# Editing an antibody Fv against the protease Prp

Our starting design is an antibody Fv that sits across a strand, a loop and a neighboring helix of Prp, the ribosomal-processing cysteine protease of Vagococcus fluvialis. The heavy chain (HC) lies mostly along the strand, the light chain (LC) covers the helix, and they meet at the loop.

The target: MIKAIFNIDRNLQHLTTDFTYTIMGHANHGEYGHDIVCAAVSALTASISNELIKSVPEELQEVDFTDGFVRVKLKLPNELILKDTFKVNYSIKLFSMLLGNMKQLSNEYPLNVSFQSDVKINLDELIQDE

The starting design: VH: QVQLVQSGAEVKKPGASVKVSCKASGYNITDYLIHWVRQAPGQGLEYMGWIFPEDDATNYAQKFQGRVTMTRDTSISTVYMEVRRLRSDDTAVYYCATSLPFLRVWGQGTLVTVSS VL: DIVMTQSPSSLSASVGDRVTITCRASQNILNFLHWYQHEPGKAPKLLIYAASNLAGGVTSRFSGSGSGTDFTLTISTLQPEDFATYYCLQQFFSKSTFGGGTKVDIK

Backbone model:
């Protein structure tokens, strides 16, 4: 089973907001031809993680990309979020896309993907419109 | 300051086992993987596997599957790596490392010598 | 397993030389490639992460380039402290593998 865990630590008294995802329980080897869900999780995770690395490499902390375990923590200074740059908004959107897709996969394939999230706000609201 | 401190050098005979410790400080050991890497004399770095100390999940490189066991004692912020049925080609310096980020933080290394 | 082929296996160079080291992956690994410096008796030191990003506290003489299958580490002006062995490491959602290493010796 794949476990997908998403966290946001948004404390307005602190100077940063942390966006963390953890995806554990990678694809079983000898079953690749029959495990479309594992292929979808792997492709989404790799593509989004690669885009985060390209867009916000200096804001990435706690980063592992290994067999059976992926963790990425994106630490954004609140002042950087308020600047509303394309780069920062894009990175938050990438997080939102991974979260939303993992949630959908867990709903469609509950025996293959479990989803856990403490994210209780709309991430698009975090990217404020002026 | 994040730091990994390993146990001291060991000399073992073939067929014995060795258990190397790696103690973390400056962060919560349950939050990150601990990776293990070794280097035999005159050879390159060789990846061995990882442990997630939170839930004791492990992943071993195929070469080490069945001979290597990784465990933890979170009460003392420590992980262990054990190699069983030692052979002379297991003589190496063994390192623990963690991704804060990208395998940036390494232990000082532990020399294990296997000789008759 | 993803095989990392590193070349050359060794080279001799003088202080002030430009040094280029390559790694080739057996499959596309996007940018999930890191470079380490290693001296015997010391822990490996992260130089470059994700193909091209300089690690904190690392001199700008080091740079990384490439993506996909072909990657390059460059030392622009070799210094006495740079005589060491260099390794690439892939972390592409699989069992990590190191390249064979490149020993940089004094000419």
């Amino acid at each position: 089973m794949i476990k997908a865990i998403f966290n946001i630590d948004r404390n307005l008294q602190h100077l940063t907001t942390d966006f963390t995802y953890t995806i554990m329980g990678h694809a079983n080897h000898g079953e690749y031809g029959h495990d479309i869900v594992c292929a979808a999780v792997s492709a989404l995770t790799a593509s989004i993680s690669n885009e985060l690395i390209k867009s916000v490499p200096e804001e990435l902390q706690e980063v592992d990309f290994t067999d059976g375990f992926v963790r990425v923590k994106l630490k954004l200074p609140n002042e950087l979020i308020l600047k509303d740059t394309f780069k920062v908004n894009y990175s938050i959107k990438l997080f939102s896309m991974l979260l939303g897709n993992m949630k959908q996969l867990s709903n469609e394939y509950p025996l293959n993907v479990s989803f856990q999230s403490d994210v209780k706000i709309n991430l698009d609201e975090l990217i404020q419109d002026e | 300051q994040v730091q990994l401190v390993q146990s001291g050098a060991e000399v073992k005979k073939p067929g014995a086992s060795v258990k190397v410790s790696c103690k973390a400080s400056g962060y919560n050991i349950t939050d990150y993987l601990i990776h293990w890497v070794r280097q035999a004399p005159g050879q390159g770095l060789e990846y061995m596997g990882w442990i997630f100390p939170e839930d004791d999940a492990t992943n071993y490189a195929q070469k080490f599957q069945g001979r290597v066991t990784m465990t933890r004692d979170t009460s003392i912020s420590t992980v262990y790596m054990e190699v069983r049925r030692l052979r002379s080609d297991d003589t190496a310096v063994y390192y623990c490392a963690t991704s804060l980020p990208f395998l940036r933080v390494w232990g000082q290394g532990t020399l294990v010598t296997v000789s008759s | 397993d993803i095989v990392m082929t590193q070349s050359p296996s060794s080279l001799s160079a003088s202080v002030g030389d430009r040094v280029t080291i390559t790694c080739r992956a057996s499959q596309n690994i996007l940018n999930f490639l890191h470079w380490y410096q290693h001296e015997p008796g010391k822990a490996p030191k992260l130089l470059i992460y994700a193909a091209s990003n300089l690690a904190g506290g690392v001199t700008s003489r080091f740079s990384g380039s490439g993506s996909g299958t072909d990657f390059t580490l460059t030392i622009s002006t070799l210094q006495p402290e740079d005589f060491a062995t260099y390794y690439c490491l892939q972390q592409f959602f699989s069992k990590s593998t190191f390249g064979g290493g490149t020993k940089v010796d004094i000419k």

Nothing here is measured: the structures are computed, and each outcome comes from comparing predicted interfaces. Numbering is sequential along each chain, and residues without an HC or LC label are the target's.

HC F102 pairs backbones with target V63, while HC H35, HC S99 and LC Q91 hydrogen-bond to D64. Both chains hold D67 in the loop, and LC F32 and LC F93 rest against the helix and target F65. Each mutant is made from the best design so far, the parent sequence, and compared with it.

1. Predicted binding after HC N59Y + LC Y49L is far weaker. In the parent sequence, HC N59 hydrogen-bonds to the backbone of target D67, and LC Y49 to that of P57. Leucine lacks the hydroxyl, and tyrosine is much longer than asparagine, so both bonds may be lost, but the mutant has no reliable placement to check.

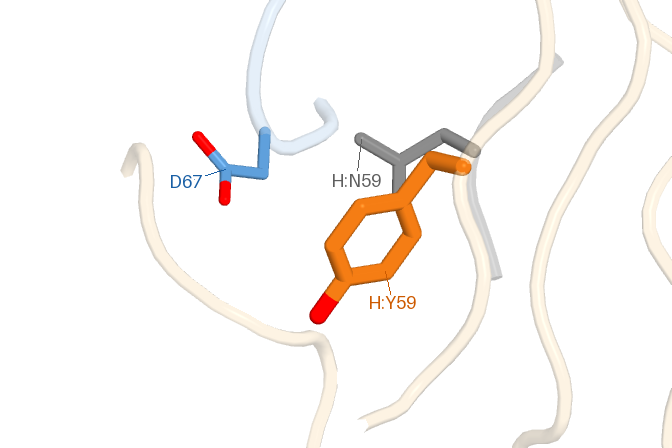
HC N59Y beside target D67, with the old side chain gray, the new one orange and the target blue. Only one of the repeated predictions is pictured each time, with dashes for its possible hydrogen bonds; the text follows the consensus of the predictions, so the two can differ.

2. Under LC F32L + LC S94G, the interface is expected to become far weaker. LC F32 lies against target S49, N50, I53 and F65, and LC S94 bonds backbone to backbone with D67. Where this mutant sits is uncertain. Leucine may cover the helix less fully, and glycine may loosen CDR-L3.

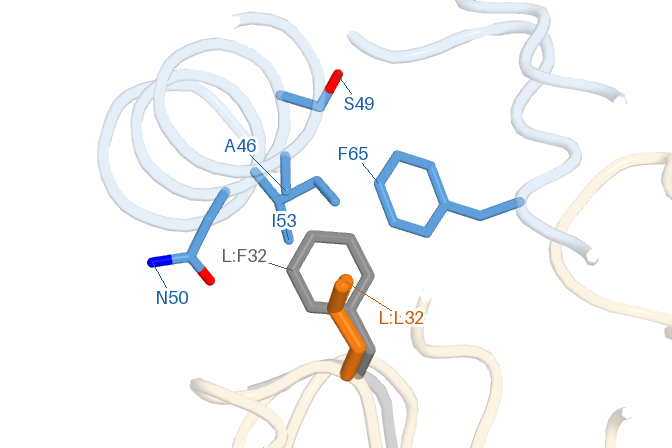
LC F32L among target A46, S49, N50, I53 and F65.

3. Next to the parent sequence, HC Y32H + HC F102L is predicted to bind worse. Histidine still touches target E62 and leucine still touches V63, but both hydrogen bonds at these positions disappear, as does the one from HC H35 to D64. A looser hold on the strand is a plausible cause, though we cannot separate the edits.

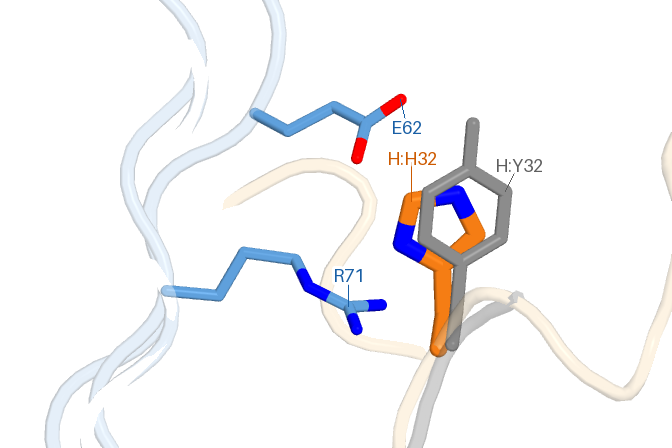
HC Y32H near target E62 and R71.

4. Here's what HC Y32N does: it raises predicted affinity. The tyrosine leans on target E62 and hydrogen-bonds to it, whereas asparagine only grazes that area. Elsewhere, HC F102 gains contact with I53, and LC F32 loses S49. Perhaps the smaller residue lets the neighboring loops settle, though the contacts give no clear explanation. We carry this edit forward.

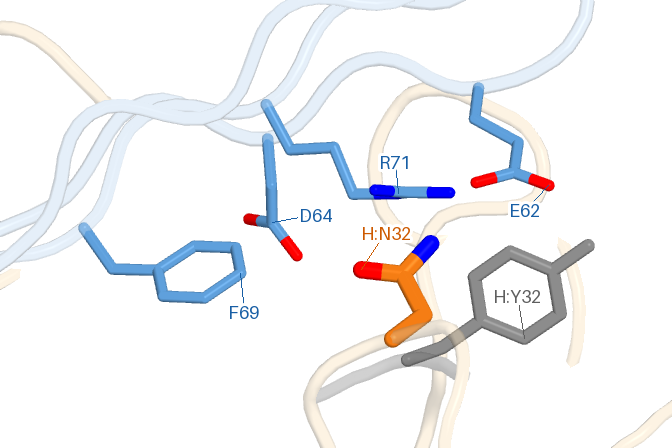
HC Y32N with target E62, D64, F69 and R71.

5. Against the new parent sequence, LC S94Y likely ties on predicted binding. The backbone bond to target D67 goes, and tyrosine merely brushes the loop. New contacts, LC F92 with A46 and LC S96 with T66, may compensate. We keep the serine.

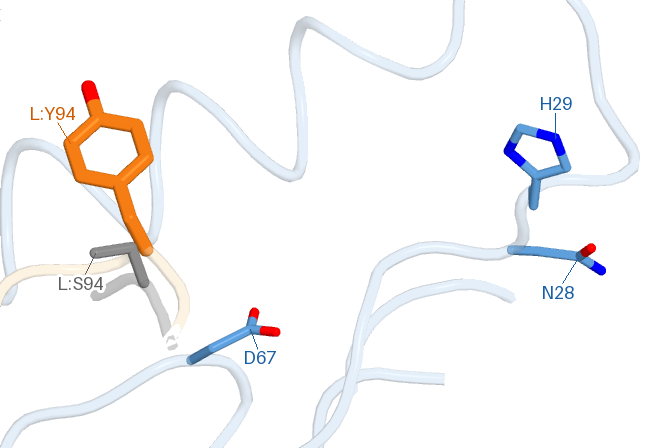
LC S94Y near target N28, H29 and D67.

6. Modelled binding after HC P101W + LC F32H is far weaker. The proline fits against target Q61, E62 and V63, and the phenylalanine against N50, I53 and F65. Without a dependable structure, we can only suggest that tryptophan crowds the strand or that histidine is too polar for its patch.

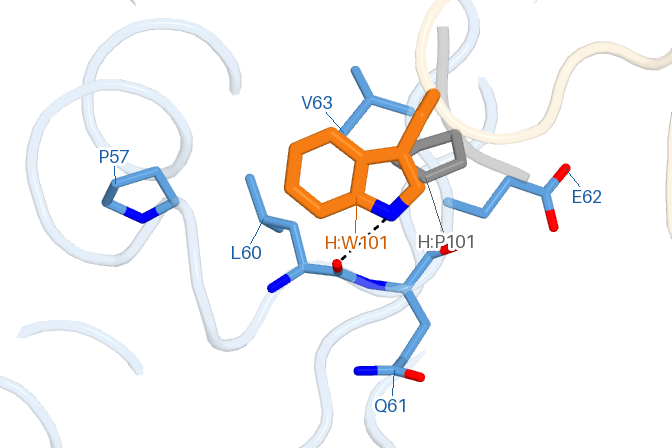
HC P101W beside target P57 and L60 through V63.

7. Under HC F102A + LC S94R, the predicted interface becomes much weaker. HC F102 nestles among target I53, L60 and V63, a hydrophobic patch that alanine is probably too short to fill. Arginine might seem suited to the acidic D67 beside LC S94, but the mutant cannot be placed with confidence, so its contribution is unknown.

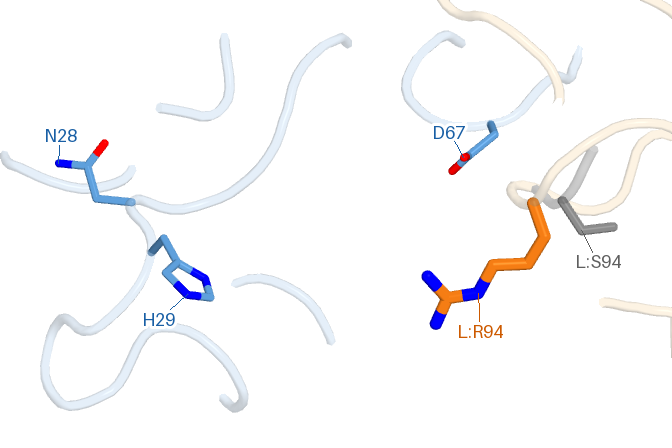
LC S94R near target N28, H29 and D67.

8. Next to the parent sequence, HC N59R + HC P101L is computed to bind far worse. Arginine trades the asparagine's hydrogen bonds to target D67 for a salt bridge, and LC S94 loses its bond to the same residue. Leucine keeps V63 but gives up the proline's contacts with Q61 and E62. The salt bridge and new hydrogen bonds along the strand apparently cannot repay these losses.

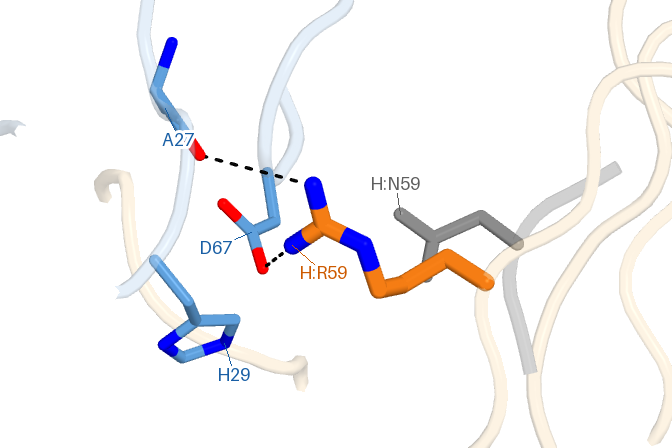
HC N59R with target A27, H29 and D67.

9. Here's what HC P101Y + LC S94A does: it sharply lowers predicted affinity. No trustworthy arrangement emerges to compare with the proline's fit on the strand or the serine's bond to target D67. Since LC S94 tolerates tyrosine, suspicion falls mainly on replacing the compact proline.

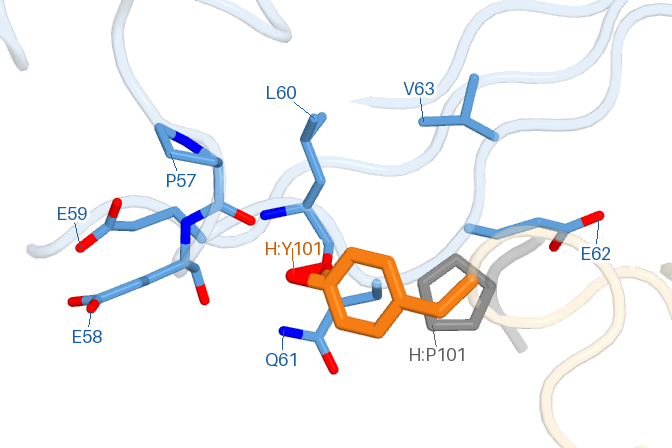
HC P101Y along target P57 through V63.

10. Against the parent sequence, HC F52Y + LC S96T likely wins on predicted binding. Tyrosine preserves the aromatic contact with target M24 and F69. Threonine hydrogen-bonds to T66, which the serine scarcely reaches, perhaps because its branched side chain steadies the hydroxyl. Neither edit is tested alone, and both join the parent sequence.

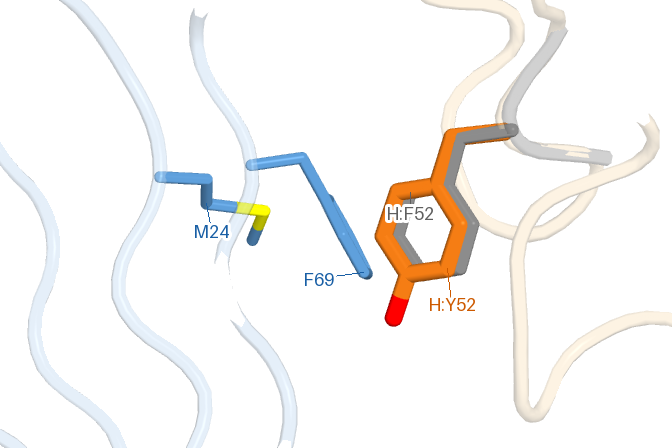
HC F52Y against target M24 and F69.

11. Computed binding after HC P101A is weaker. Proline presses against target E62 and V63, while alanine only skims them. HC S99 also loses its bond to V63 and HC F102 leaves I53, although the light chain gains some helix contacts. This single edit suggests that proline supplies both a close fit and the shape of CDR-H3.

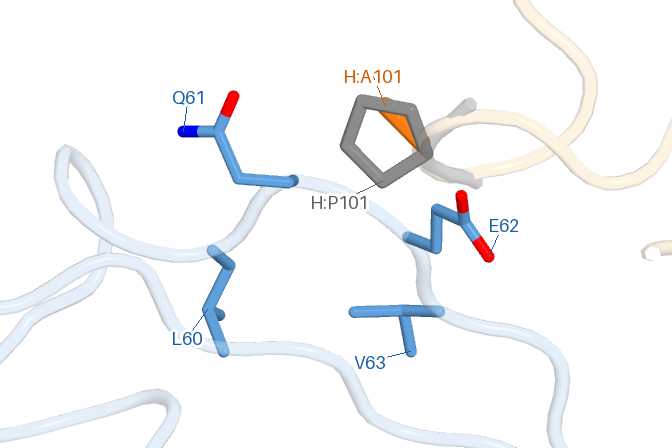
HC P101A beside target L60, Q61, E62 and V63.

12. Under LC A50M + LC S93-creating edit LC F93S, the interface is predicted to become far weaker. LC F93 spans target S42, T45, A46, F65 and V70, whereas LC A50 hardly meets I53. Serine would probably leave a hollow, and methionine may crowd the helix, but the modelled complex is too uncertain to tell.

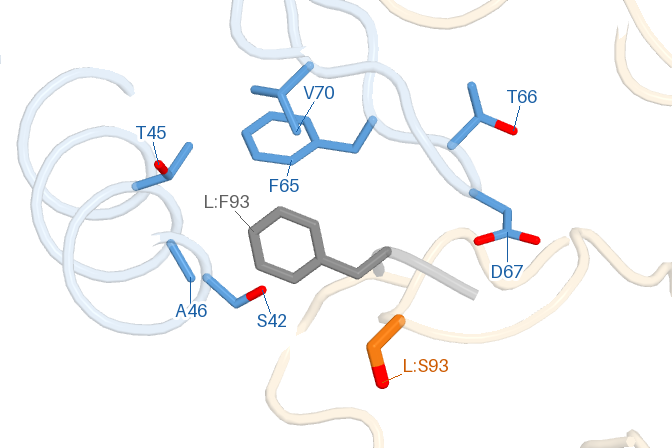
LC F93S among target S42, T45, A46, F65 and V70.

13. Next to the parent sequence, HC F102I + LC F92W is expected to bind far worse. HC F102 rests on target I53 and V63, and LC F92 on A46. Both replacements are hydrophobic, so shape may be the problem, though we have no reliable view of their contacts.

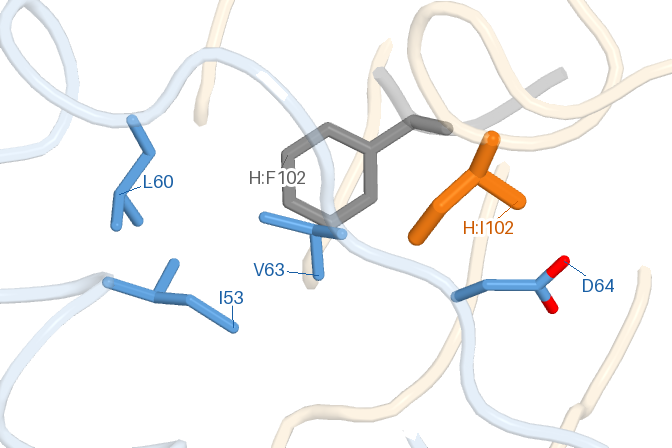
HC F102I with target I53, L60, V63 and D64.

14. Here's what HC I34M does: it leaves predicted affinity about the same. Neither side chain makes lasting contact with the target, which fits a neutral result. The parent sequence keeps isoleucine.

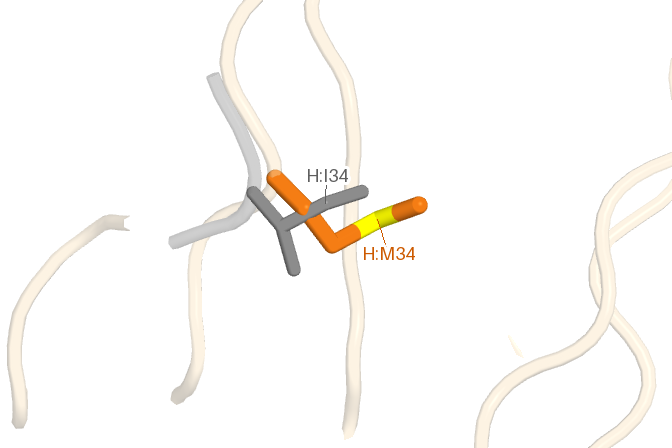
HC I34M, with no target residue close enough to draw.

15. Against the parent sequence, HC I29F + LC N31S likely wins on modelled binding. Neither residue at HC position 29 steadily touches the target, and serine gives up the asparagine's hydrogen bond to target N50. The benefit may be indirect: HC D31 gains a salt bridge with R71 and escapes the like charge of E62, while LC L30 reaches A46. We cannot credit either edit alone, and we keep both.

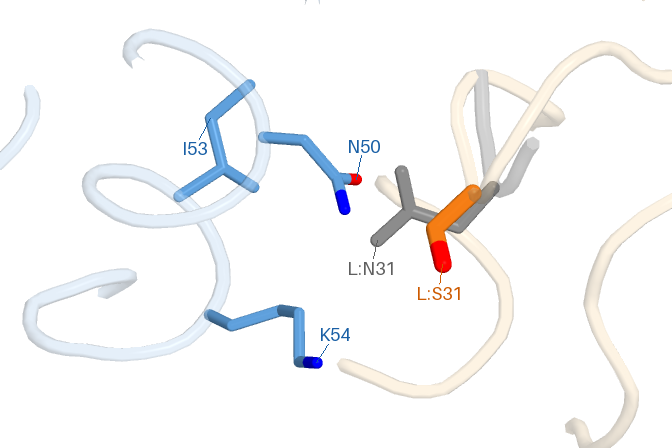
LC N31S near target N50, I53 and K54.

16. Predicted binding after LC S31I is about the same. Isoleucine lies against target N50, I53 and K54, where serine only brushes N50, and HC P101 picks up L60. The contacts do not explain why this brings no gain. We keep serine.

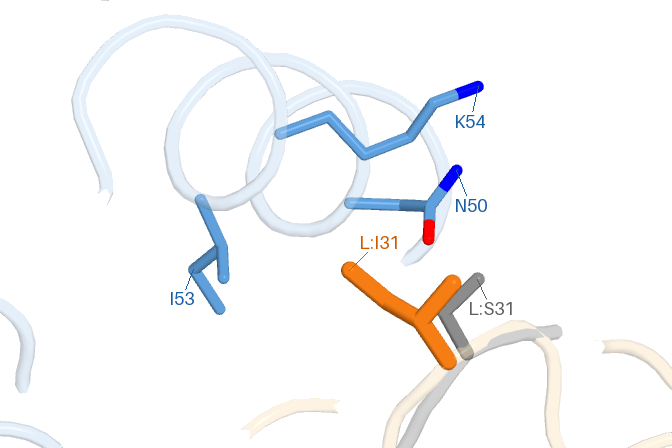
LC S31I near target N50, I53 and K54.

The best design overall is mutant 15, carrying HC I29F + HC Y32N + HC F52Y + LC N31S + LC S96T. It is predicted to bind far better than the start, with a confidently modelled interface in which HC N32 now hydrogen-bonds to target E62.

The final design: VH: QVQLVQSGAEVKKPGASVKVSCKASGYNFTDNLIHWVRQAPGQGLEYMGWIYPEDDATNYAQKFQGRVTMTRDTSISTVYMEVRRLRSDDTAVYYCATSLPFLRVWGQGTLVTVSS VL: DIVMTQSPSSLSASVGDRVTITCRASQNILSFLHWYQHEPGKAPKLLIYAASNLAGGVTSRFSGSGSGTDFTLTISTLQPEDFATYYCLQQFFSKTTFGGGTKVDIK

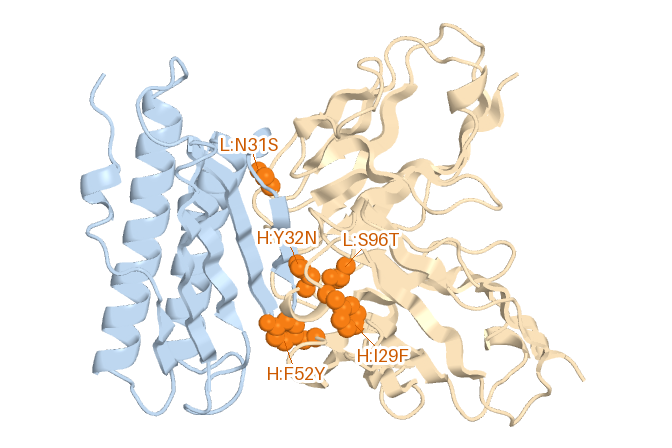
The final complex, with the target pale blue, the binder pale orange and the side chains that differ from the start as orange spheres.

So what does this target want? Along its strand, the predictions favor proline at HC 101 and phenylalanine at HC 102, with HC H35, HC S99 and LC Q91 as polar partners for D64. Over the helix and F65, they favor keeping the rings of LC F32 and LC F93, although the evidence for these phenylalanines and for HC F102 comes from paired edits. The best model also holds D67 through HC N59, LC K95 and the CDR-L3 backbone, offers T66 the hydroxyl of LC T96, and covers F69 with the aromatic HC W50 and HC Y52. In CDR-H1, the predictions prefer the smaller, polar asparagine at HC 32 and an acidic HC D31 paired with R71.

They argue against replacing the proline, shrinking the central aromatic side chains, or assuming that an extra contact or salt bridge will by itself improve predicted binding.